The target is a DUF7716 domain-containing protein from Pseudomonas.

Target sequence: MMKSIAIEKPIVMADLIDSLKSGSGIIDDLCLYTDEEIEIITPETICYLDRYPEIVNDEEVHSDFVNSNELELLYYGQQFKDVLTNVYKQKETANIDVVVQALNYYLDNDDFFDIV

Starting nanobody, numbered sequentially along the chain: QGQLVESGGGLVQPGGSLRLSCADAGSTFSRHDMGWYRQAPGKERELVARINRRGAATYADFVKGRFTISRDNAKSTLYLQMNSLKPEDTAMYYCAKILYFPPGNEILYWGQGTRVTVSA

A model of the two together, with the target as the first chain:
């Protein structure tokens, strides 16, 4: 049974990654947000999950929670999952630091990180 | 759909330069990946350059370092600097706002386009 990951609650990045690796949750339909624009993701980064924005009049309209708390979009859930899938396909035993490196690399380069 | 407005196209000689601009009248410019696409007569629309929310850019192979995509989030404006223009660059150029949907789909919202003609 796949467990829903709690939305609109603070989640530590490392715990989110662990939950997804263990199969405890699905983020395909969710986006990751932070309470400020961040330059570097760390294992300790606090993030929030919420639904994908709706499209109204050709604009993305985020949830009331996201807007009220002035959260910043960090990752679309599908892209986040794609990065994790790519990392673990290269090295099933990749640790959190490698996964976080890959997450940062993807945002900075629009490309997947190659583990050497 | 009518919130993206391209400008800066025109007639230019081979080897010349143009700078395209795309103004987004919407309020969420900084939250989207953006791109420039082009369509020559009788051809399919093709990617020229894409830029993510942090400014990381991806270019089509035919660009070969001649074009530079950039964004100014404060002005809600996307740019394409085109140098060393060739006749084969003649096309209608479109600004695109990129929205991602599960499972791994994306939707592109287009502007009206600006025409670039490269001829002697």
């Amino acid at each position: 049974m796949m467990k829903s990951i709690a939305i609109e609650k603070p989640i530590v990045m490392a715990d989110l990654i662990d939950s997804l690796k263990s199969g405890s949750g699905i983020i395909d339909d969710l986006c990751l947000y932070t309470d400020e624009e961040i330059e570097i993701i760390t294992p300790e980064t606090i993030c929030y999950l919420d639904r994908y924005p709706e499209i109204v009049n050709d604009e993305e309209v985020h949830s009331d929670f996201v807007n009220s708390n002035e959260l910043e979009l960090l990752y679309y859930g599908q892209q986040f999952k794609d990065v994790l899938t790519n990392v673990y396909k290269q090295k099933e035993t990749a640790n959190i630091d490698v996964v976080v490196q890959a997450l940062n690399y993807y945002l900075d380069n629009d490309d997947f990180f190659d583990i050497v | 759909q009518g919130q993206l407005v391209e400008s800066g196209g025109g007639l230019v000689q081979p080897g010349g330069s143009l700078r395209l601009s795309c103004a987004d009248a919407g309020s969420t410019f900084s939250r989207h990946d953006m791109g420039w696409y082009r369509q020559a007569p009788g051809k399919e629309r093709e990617l020229v350059a894409r830029i993510n929310r942090r400014g990381a850019a991806t270019y089509a192979d035919f660009v070969k370092g001649r074009f530079t995509i950039s964004r100014d989030n404060a002005k809600s404006t996307l740019y394409l600097q085109m140098n060393s223009l060739k006749p084969e660059d003649t096309a209608m150029y479109y600004c695109a706002k990129i929205l991602y949907f599960p499972p791994g789909n994306e939707i592109l919202y287009w502007g009206q386009g600006t025409r670039v003609t490269v001829s002697a």

All structures and binding outcomes described here are predicted rather than measured.

The first round makes two replacements in the binder, R to S at position 50 in CDR2 and Y to K at position 109 in CDR3. Predicted binding is reduced. In the starting design, R50 only grazes target D110, while Y109 rests against target I55 and D58. The variant cannot be placed reliably on the target, and neither replacement can be singled out as the cause. The starting design remains the parent sequence, the best so far and the basis for the next round.

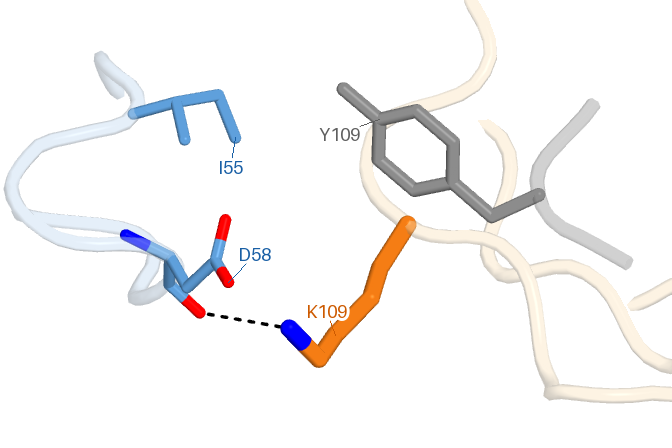
Y to K at position 109 beside target I55 and D58, with the old side chain in gray, the new one in orange and target residues in blue. In every panel, a dashed line is a polar contact in that particular model; the description keeps to bonds found in a majority of the models.

Round two combines R to L at position 53 in CDR2 with P to N at position 103 in CDR3. Modelling suggests that the pair loosens binding. R53 hydrogen bonds to the backbone of target L73 and L74, whereas P103 scarcely reaches target Q78. A leucine side chain cannot form such bonds, but with paired replacements and no dependable complex, this explanation is conjecture.

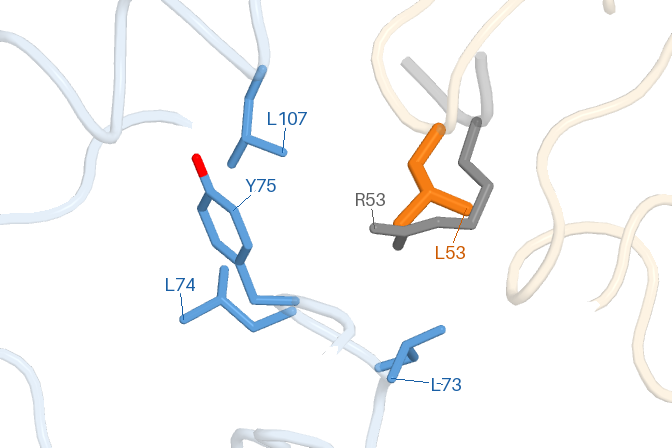
R to L at position 53, with target L73, L74, Y75 and L107.

In round three, the binder carries L to N at position 99 and Y to W at position 109, both in CDR3, and is predicted to be weaker than the parent sequence. Both original residues lie against target I55, with L99 also meeting E60 and Y109 meeting D58. The variant's binding mode is uncertain. A polar amide or a larger ring could each disturb this packing.

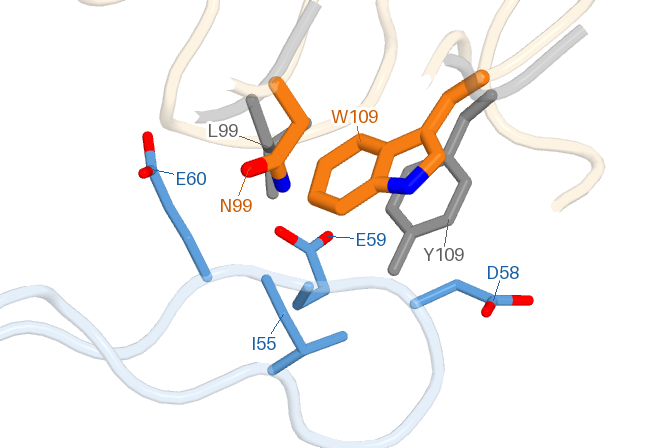
Y to W at position 109 and L to N at position 99, with target I55, D58, E59 and E60.

Round four tests R to Q at position 54 in CDR2, and this binder is expected to hold the target less well. R54 hydrogen bonds to the backbone of target I38 and E39, lies against E39 and L107, and forms a salt bridge with D108. No convincing complex emerges with glutamine, which is probably too short to span these sites and has no charge to offer D108.

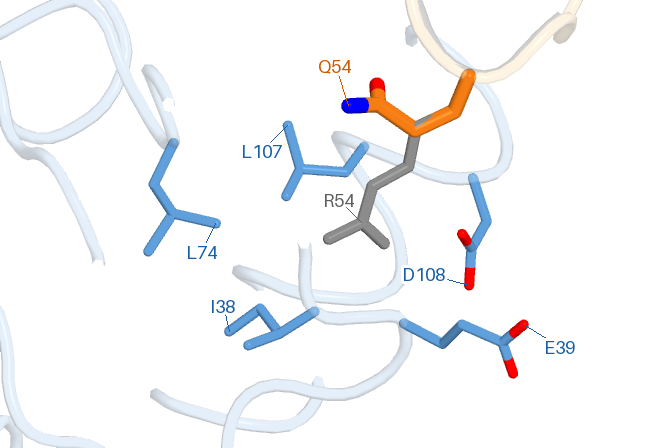
R to Q at position 54, superimposed on the parent's pose, with target I38, E39, L74, L107 and D108.

Introducing T to K at position 58 in CDR2, in round five, is predicted to raise binding. The threonine hydrogen bonds to target D110; the lysine bonds to the backbone of that loop residue and also lies along it. A longer, positively charged side chain plausibly suits this acidic stretch, although no salt bridge appears. This variant becomes the parent sequence.

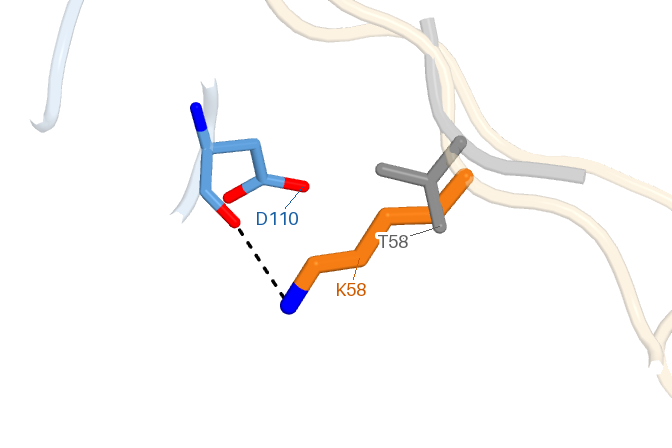
T to K at position 58, beside target D110.

After Y to R at position 109 in round six, predicted binding is essentially unchanged. Arginine gives up the tyrosine's contact with target I55 but stays against target D58 and forms a salt bridge with it. The electrostatic gain may offset the lost packing. The parent sequence keeps Y109.

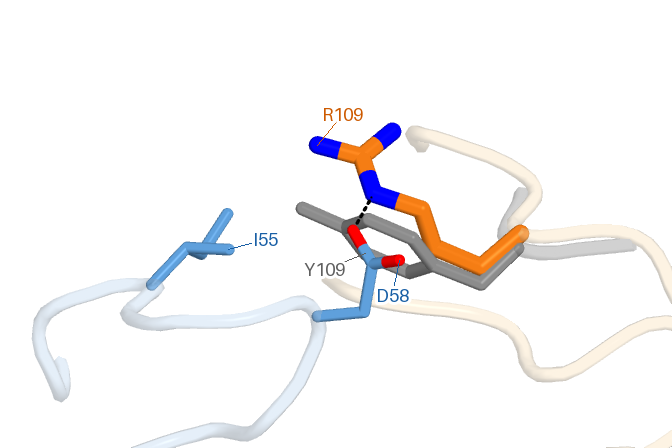
Y to R at position 109, with target I55 and D58.

Round seven pairs F to Y at position 101 with I to Y at position 107, both in CDR3. The modelled complex suggests tighter binding. Previously, F101 only brushes target Y52, and I107 target I55. Both tyrosines now settle against I55, and Y107 also contacts and hydrogen bonds to target D58. Elsewhere, binder R50 gains a salt bridge with target D110, and binder D24 is no longer near the like charge of target E59. Tyrosine seems suited to this mixed hydrophobic and acidic surface, though the credit cannot be divided. Both replacements are carried forward.

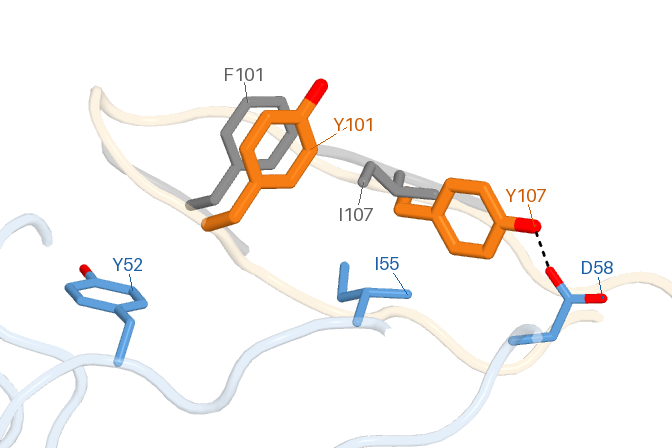
F to Y at position 101 and I to Y at position 107, with target Y52, I55 and D58.

With R to Q at position 31 in CDR1, the binder of round eight is predicted to be comparable to the parent sequence. In the current parent, R31 forms a salt bridge with target E72, whereas glutamine makes only glancing contact with target H62 and Y76. The bridge therefore appears dispensable, but the replacement is not retained.

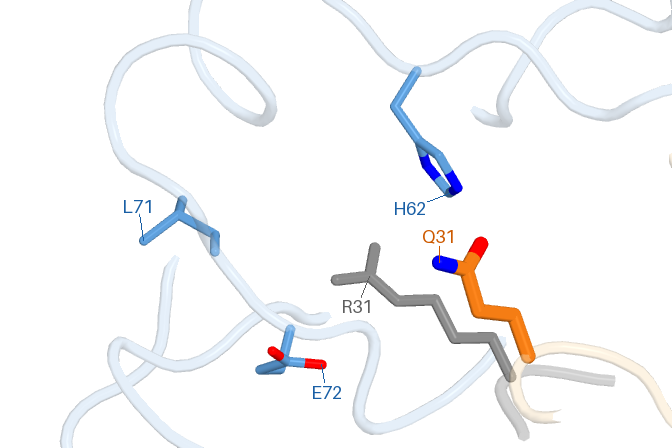
R to Q at position 31, with target H62, L71 and E72.

In round nine, the binder bearing R to M at position 54 is expected to bind less well than the parent sequence. Methionine preserves the contact with target L107 but loses the salt bridge to D108 and the backbone hydrogen bonds to I38 and E39. It apparently stands in for the aliphatic stem of arginine but not for its charged head.

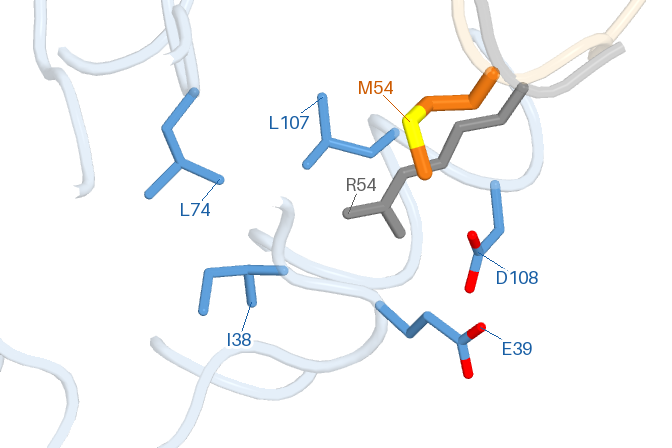
R to M at position 54, with target I38, E39, L74, L107 and D108.

Round ten introduces R to N at position 54 and P to D at position 102 in CDR3, which are predicted to lower binding sharply. P102 normally sits against target D29 and Y52, and the variant has no trustworthy placement. Asparagine is unlikely to reproduce the R54 network, and aspartate may be repelled by D29, but these effects cannot be separated.

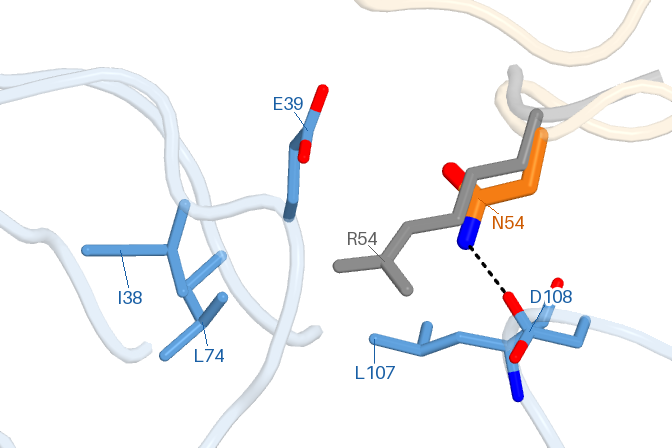
R to N at position 54, with target I38, E39, L74, L107 and D108.

Following R to L at position 31 in round eleven, computed binding is greatly reduced. The salt bridge with target E72 gives way to marginal contact with E72, L73 and Y76. Binder H32 gains a hydrogen bond to target E60, but binder R54, Y101 and Y107 lose their packing against target E39, I55 and D58, respectively. Since glutamine forfeits the same bridge without penalty, the likelier cause is that a branched hydrophobic side chain here unsettles the wider interface.

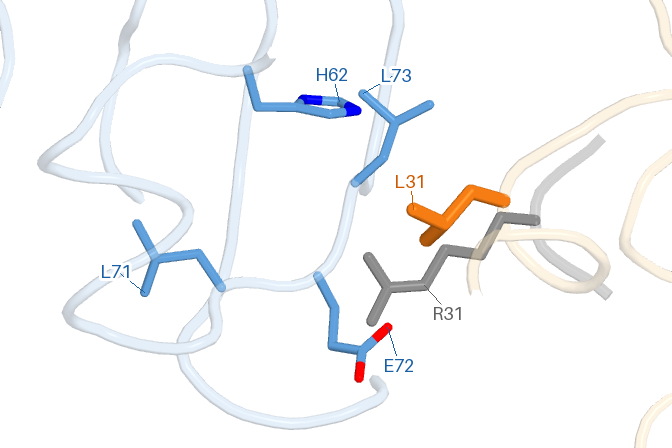
R to L at position 31, with target H62, L71, E72 and L73.

Round twelve combines R to G at position 54 with Y to F at position 101. Modelling indicates much looser binding and yields no reliable complex. Glycine has no side chain to link target I38 and E39 with D108, and phenylalanine removes the hydroxyl from a ring that contacts target I55. Earlier rounds implicate position 54, although the reversion at 101 may contribute.

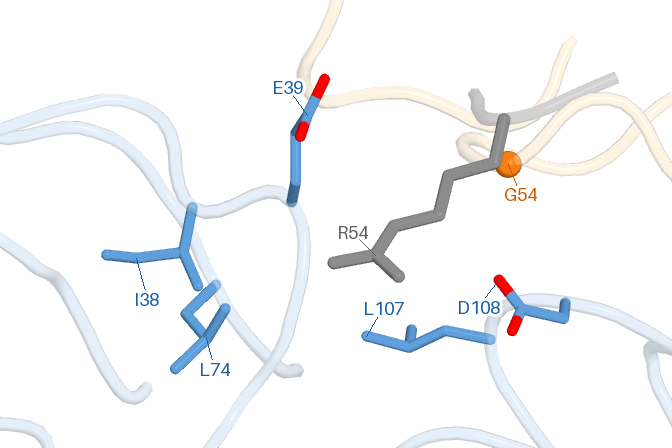
R to G at position 54, with target I38, E39, L74, L107 and D108.

The binder of round thirteen, with R to K at position 31, is predicted to be stronger than the parent sequence. Lysine keeps the salt bridge with target E72, while the one between binder R50 and target D110 disappears. These contacts do not explain the improvement. K31 joins the parent sequence.

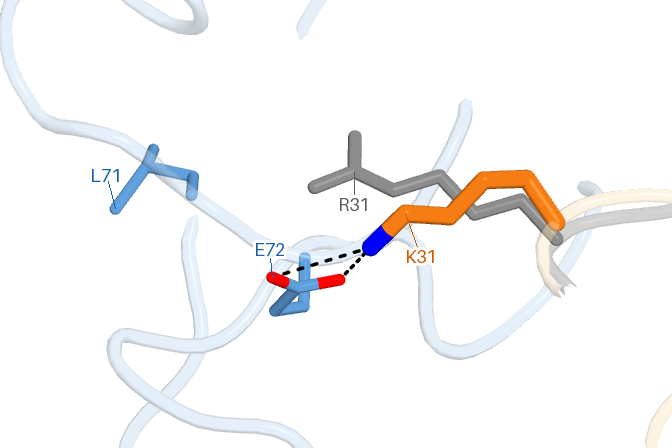
R to K at position 31, with target L71 and E72.

Round fourteen makes the replacement A to V at position 56 in CDR2, and the binder is expected to hold the target far less well. Alanine fits against target N109. Valine reaches D108 as well, but binder Y107 loses its packing against target D58. The branched side chain may crowd the target helix and shift the binder, so added local contact need not be a benefit.

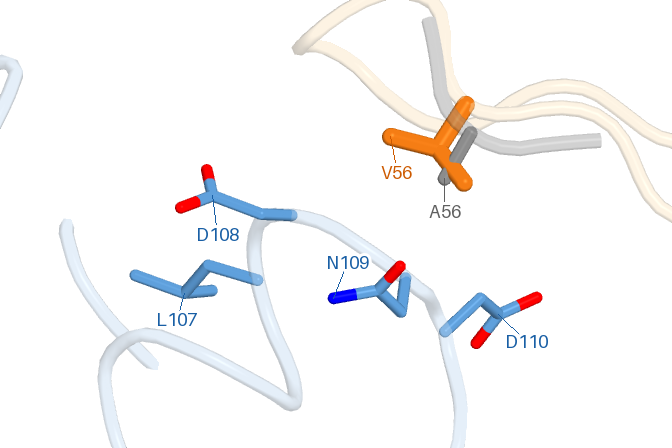
A to V at position 56, with target L107, D108, N109 and D110.

Introducing A to L at position 56 and P to G at position 102, in round fifteen, is predicted to lower binding substantially. Leucine extends the contact from target N109 to D110, while glycine loses the proline's packing against target D29 and hardly meets Y52. Binder K58 gains a salt bridge with target D110, and binder P103 comes against Y52, yet neither compensates. Excess bulk at 56 and a more flexible CDR3 are both plausible causes.

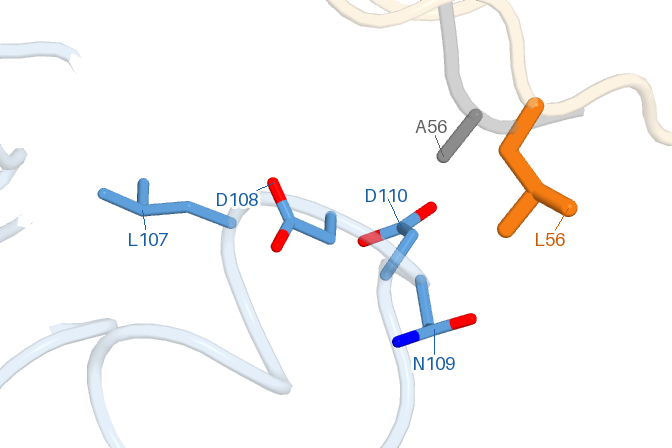
A to L at position 56, with target L107, D108, N109 and D110.

Round sixteen pairs H to R at position 32 in CDR1 with R to K at position 54. Predicted binding is reduced. Position 32 trades packing against target E60 for a salt bridge with E59. K54 retains the interactions with target L107, D108 and the E39 backbone, but not the hydrogen bond to I38. Binder R53 also loses its bond to the target L73 backbone, although binder R50 regains its bridge with target D110 and L99 reaches target D58. Charge alone may be insufficient at 54, but R32 could share responsibility.

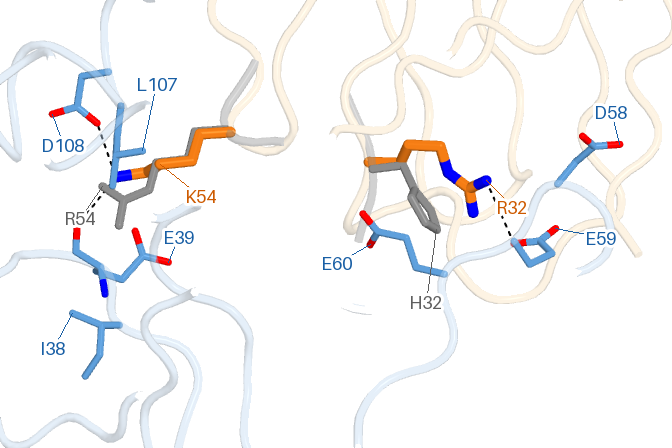
R to K at position 54 and H to R at position 32, with target I38, E39, D58, E59, E60, L107 and D108.

Round seventeen combines R to K at position 53 with L to M at position 99. The modelled complex suggests tighter binding. K53 gives up the backbone hydrogen bonds to target L73 and L74 and only skims L73. M99 keeps the leucine's contacts with target I55 and E60 and adds D58 and E59, while the backbone of binder Q1 gains a hydrogen bond to E59. Flexible methionine may follow this surface more closely, though its effect is not isolated. Both replacements enter the parent sequence.

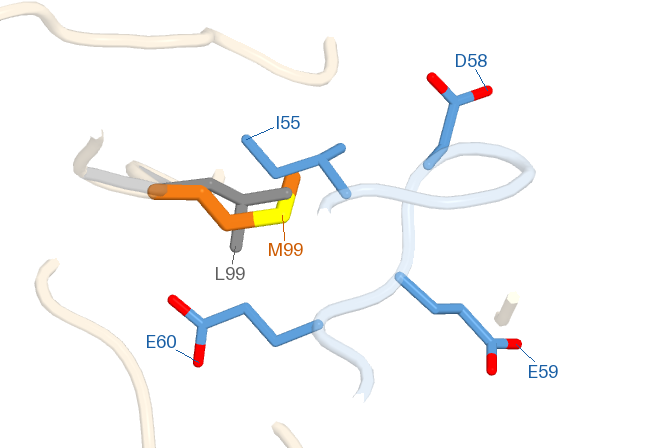
L to M at position 99, with target I55, D58, E59 and E60.

With R to L at position 54, the binder of round eighteen is predicted to be weaker than the parent sequence. Like methionine, leucine maintains contact with target L107 but offers nothing polar to D108 or the backbone of I38 and E39, again suggesting that hydrophobic contact is not enough here.

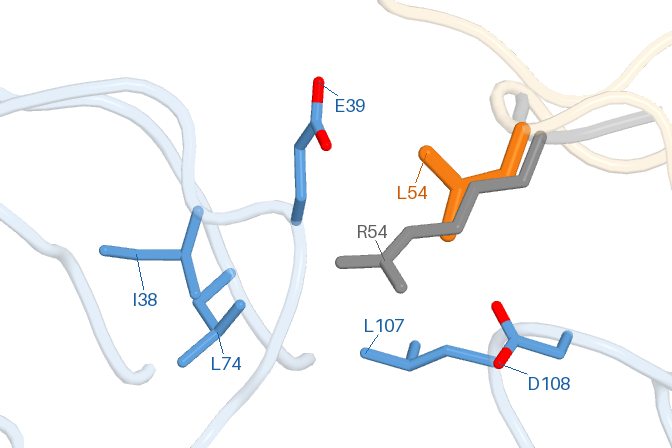
R to L at position 54, with target I38, E39, L74, L107 and D108.

The best design overall is that of round seventeen, which differs from the start by K31, K53, K58, M99, Y101 and Y107. It is predicted to bind far better than the starting design, and its interface is modelled with confidence.

Its sequence is: QGQLVESGGGLVQPGGSLRLSCADAGSTFSKHDMGWYRQAPGKERELVARINKRGAAKYADFVKGRFTISRDNAKSTLYLQMNSLKPEDTAMYYCAKIMYYPPGNEYLYWGQGTRVTVSA

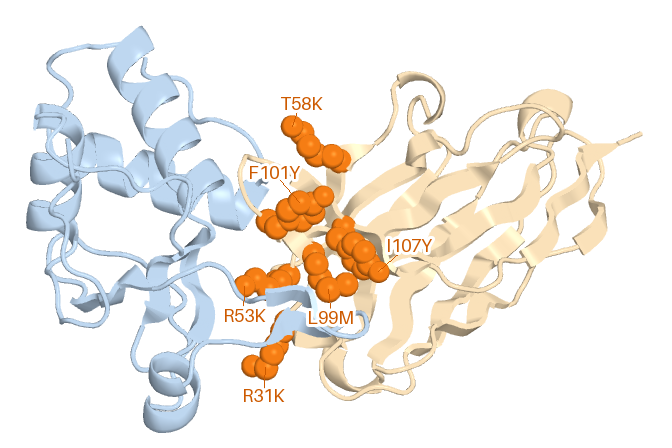
The whole final complex, with the target in pale blue, the binder in pale orange and side chains that differ from the start as orange spheres.

Taken together, the predictions favor a binder that meets this acidic target with well-placed positive charges and close packing. In CDR2, the clearest preference is for arginine at position 54, which links the backbone of target I38 and E39 to L107 and D108. Nearby, binder N52 hydrogen bonds to the target L107 backbone, a small alanine at 56 fits against target N109, and lysine at 58 engages target D110. In CDR1, lysine is favored at 31, opposite target E72, with arginine and glutamine tolerated, and H32 rests against target E60.

In CDR3, the predictions favor covering target I55 and D58 to E60 with side chains that pack well: methionine at 99 and tyrosines at 101 and 107, each supported only as part of a pair. Position 109 accepts tyrosine or arginine beside target D58. Binder Y100, which is never varied, lies against target Y76, and binder P102 against target D29 and Y52.

The predictions argue against replacing R54, enlarging A56 or placing leucine at 31. With less certainty, because the evidence comes from paired replacements, they also disfavor asparagine at 99 and the loss of proline at 102.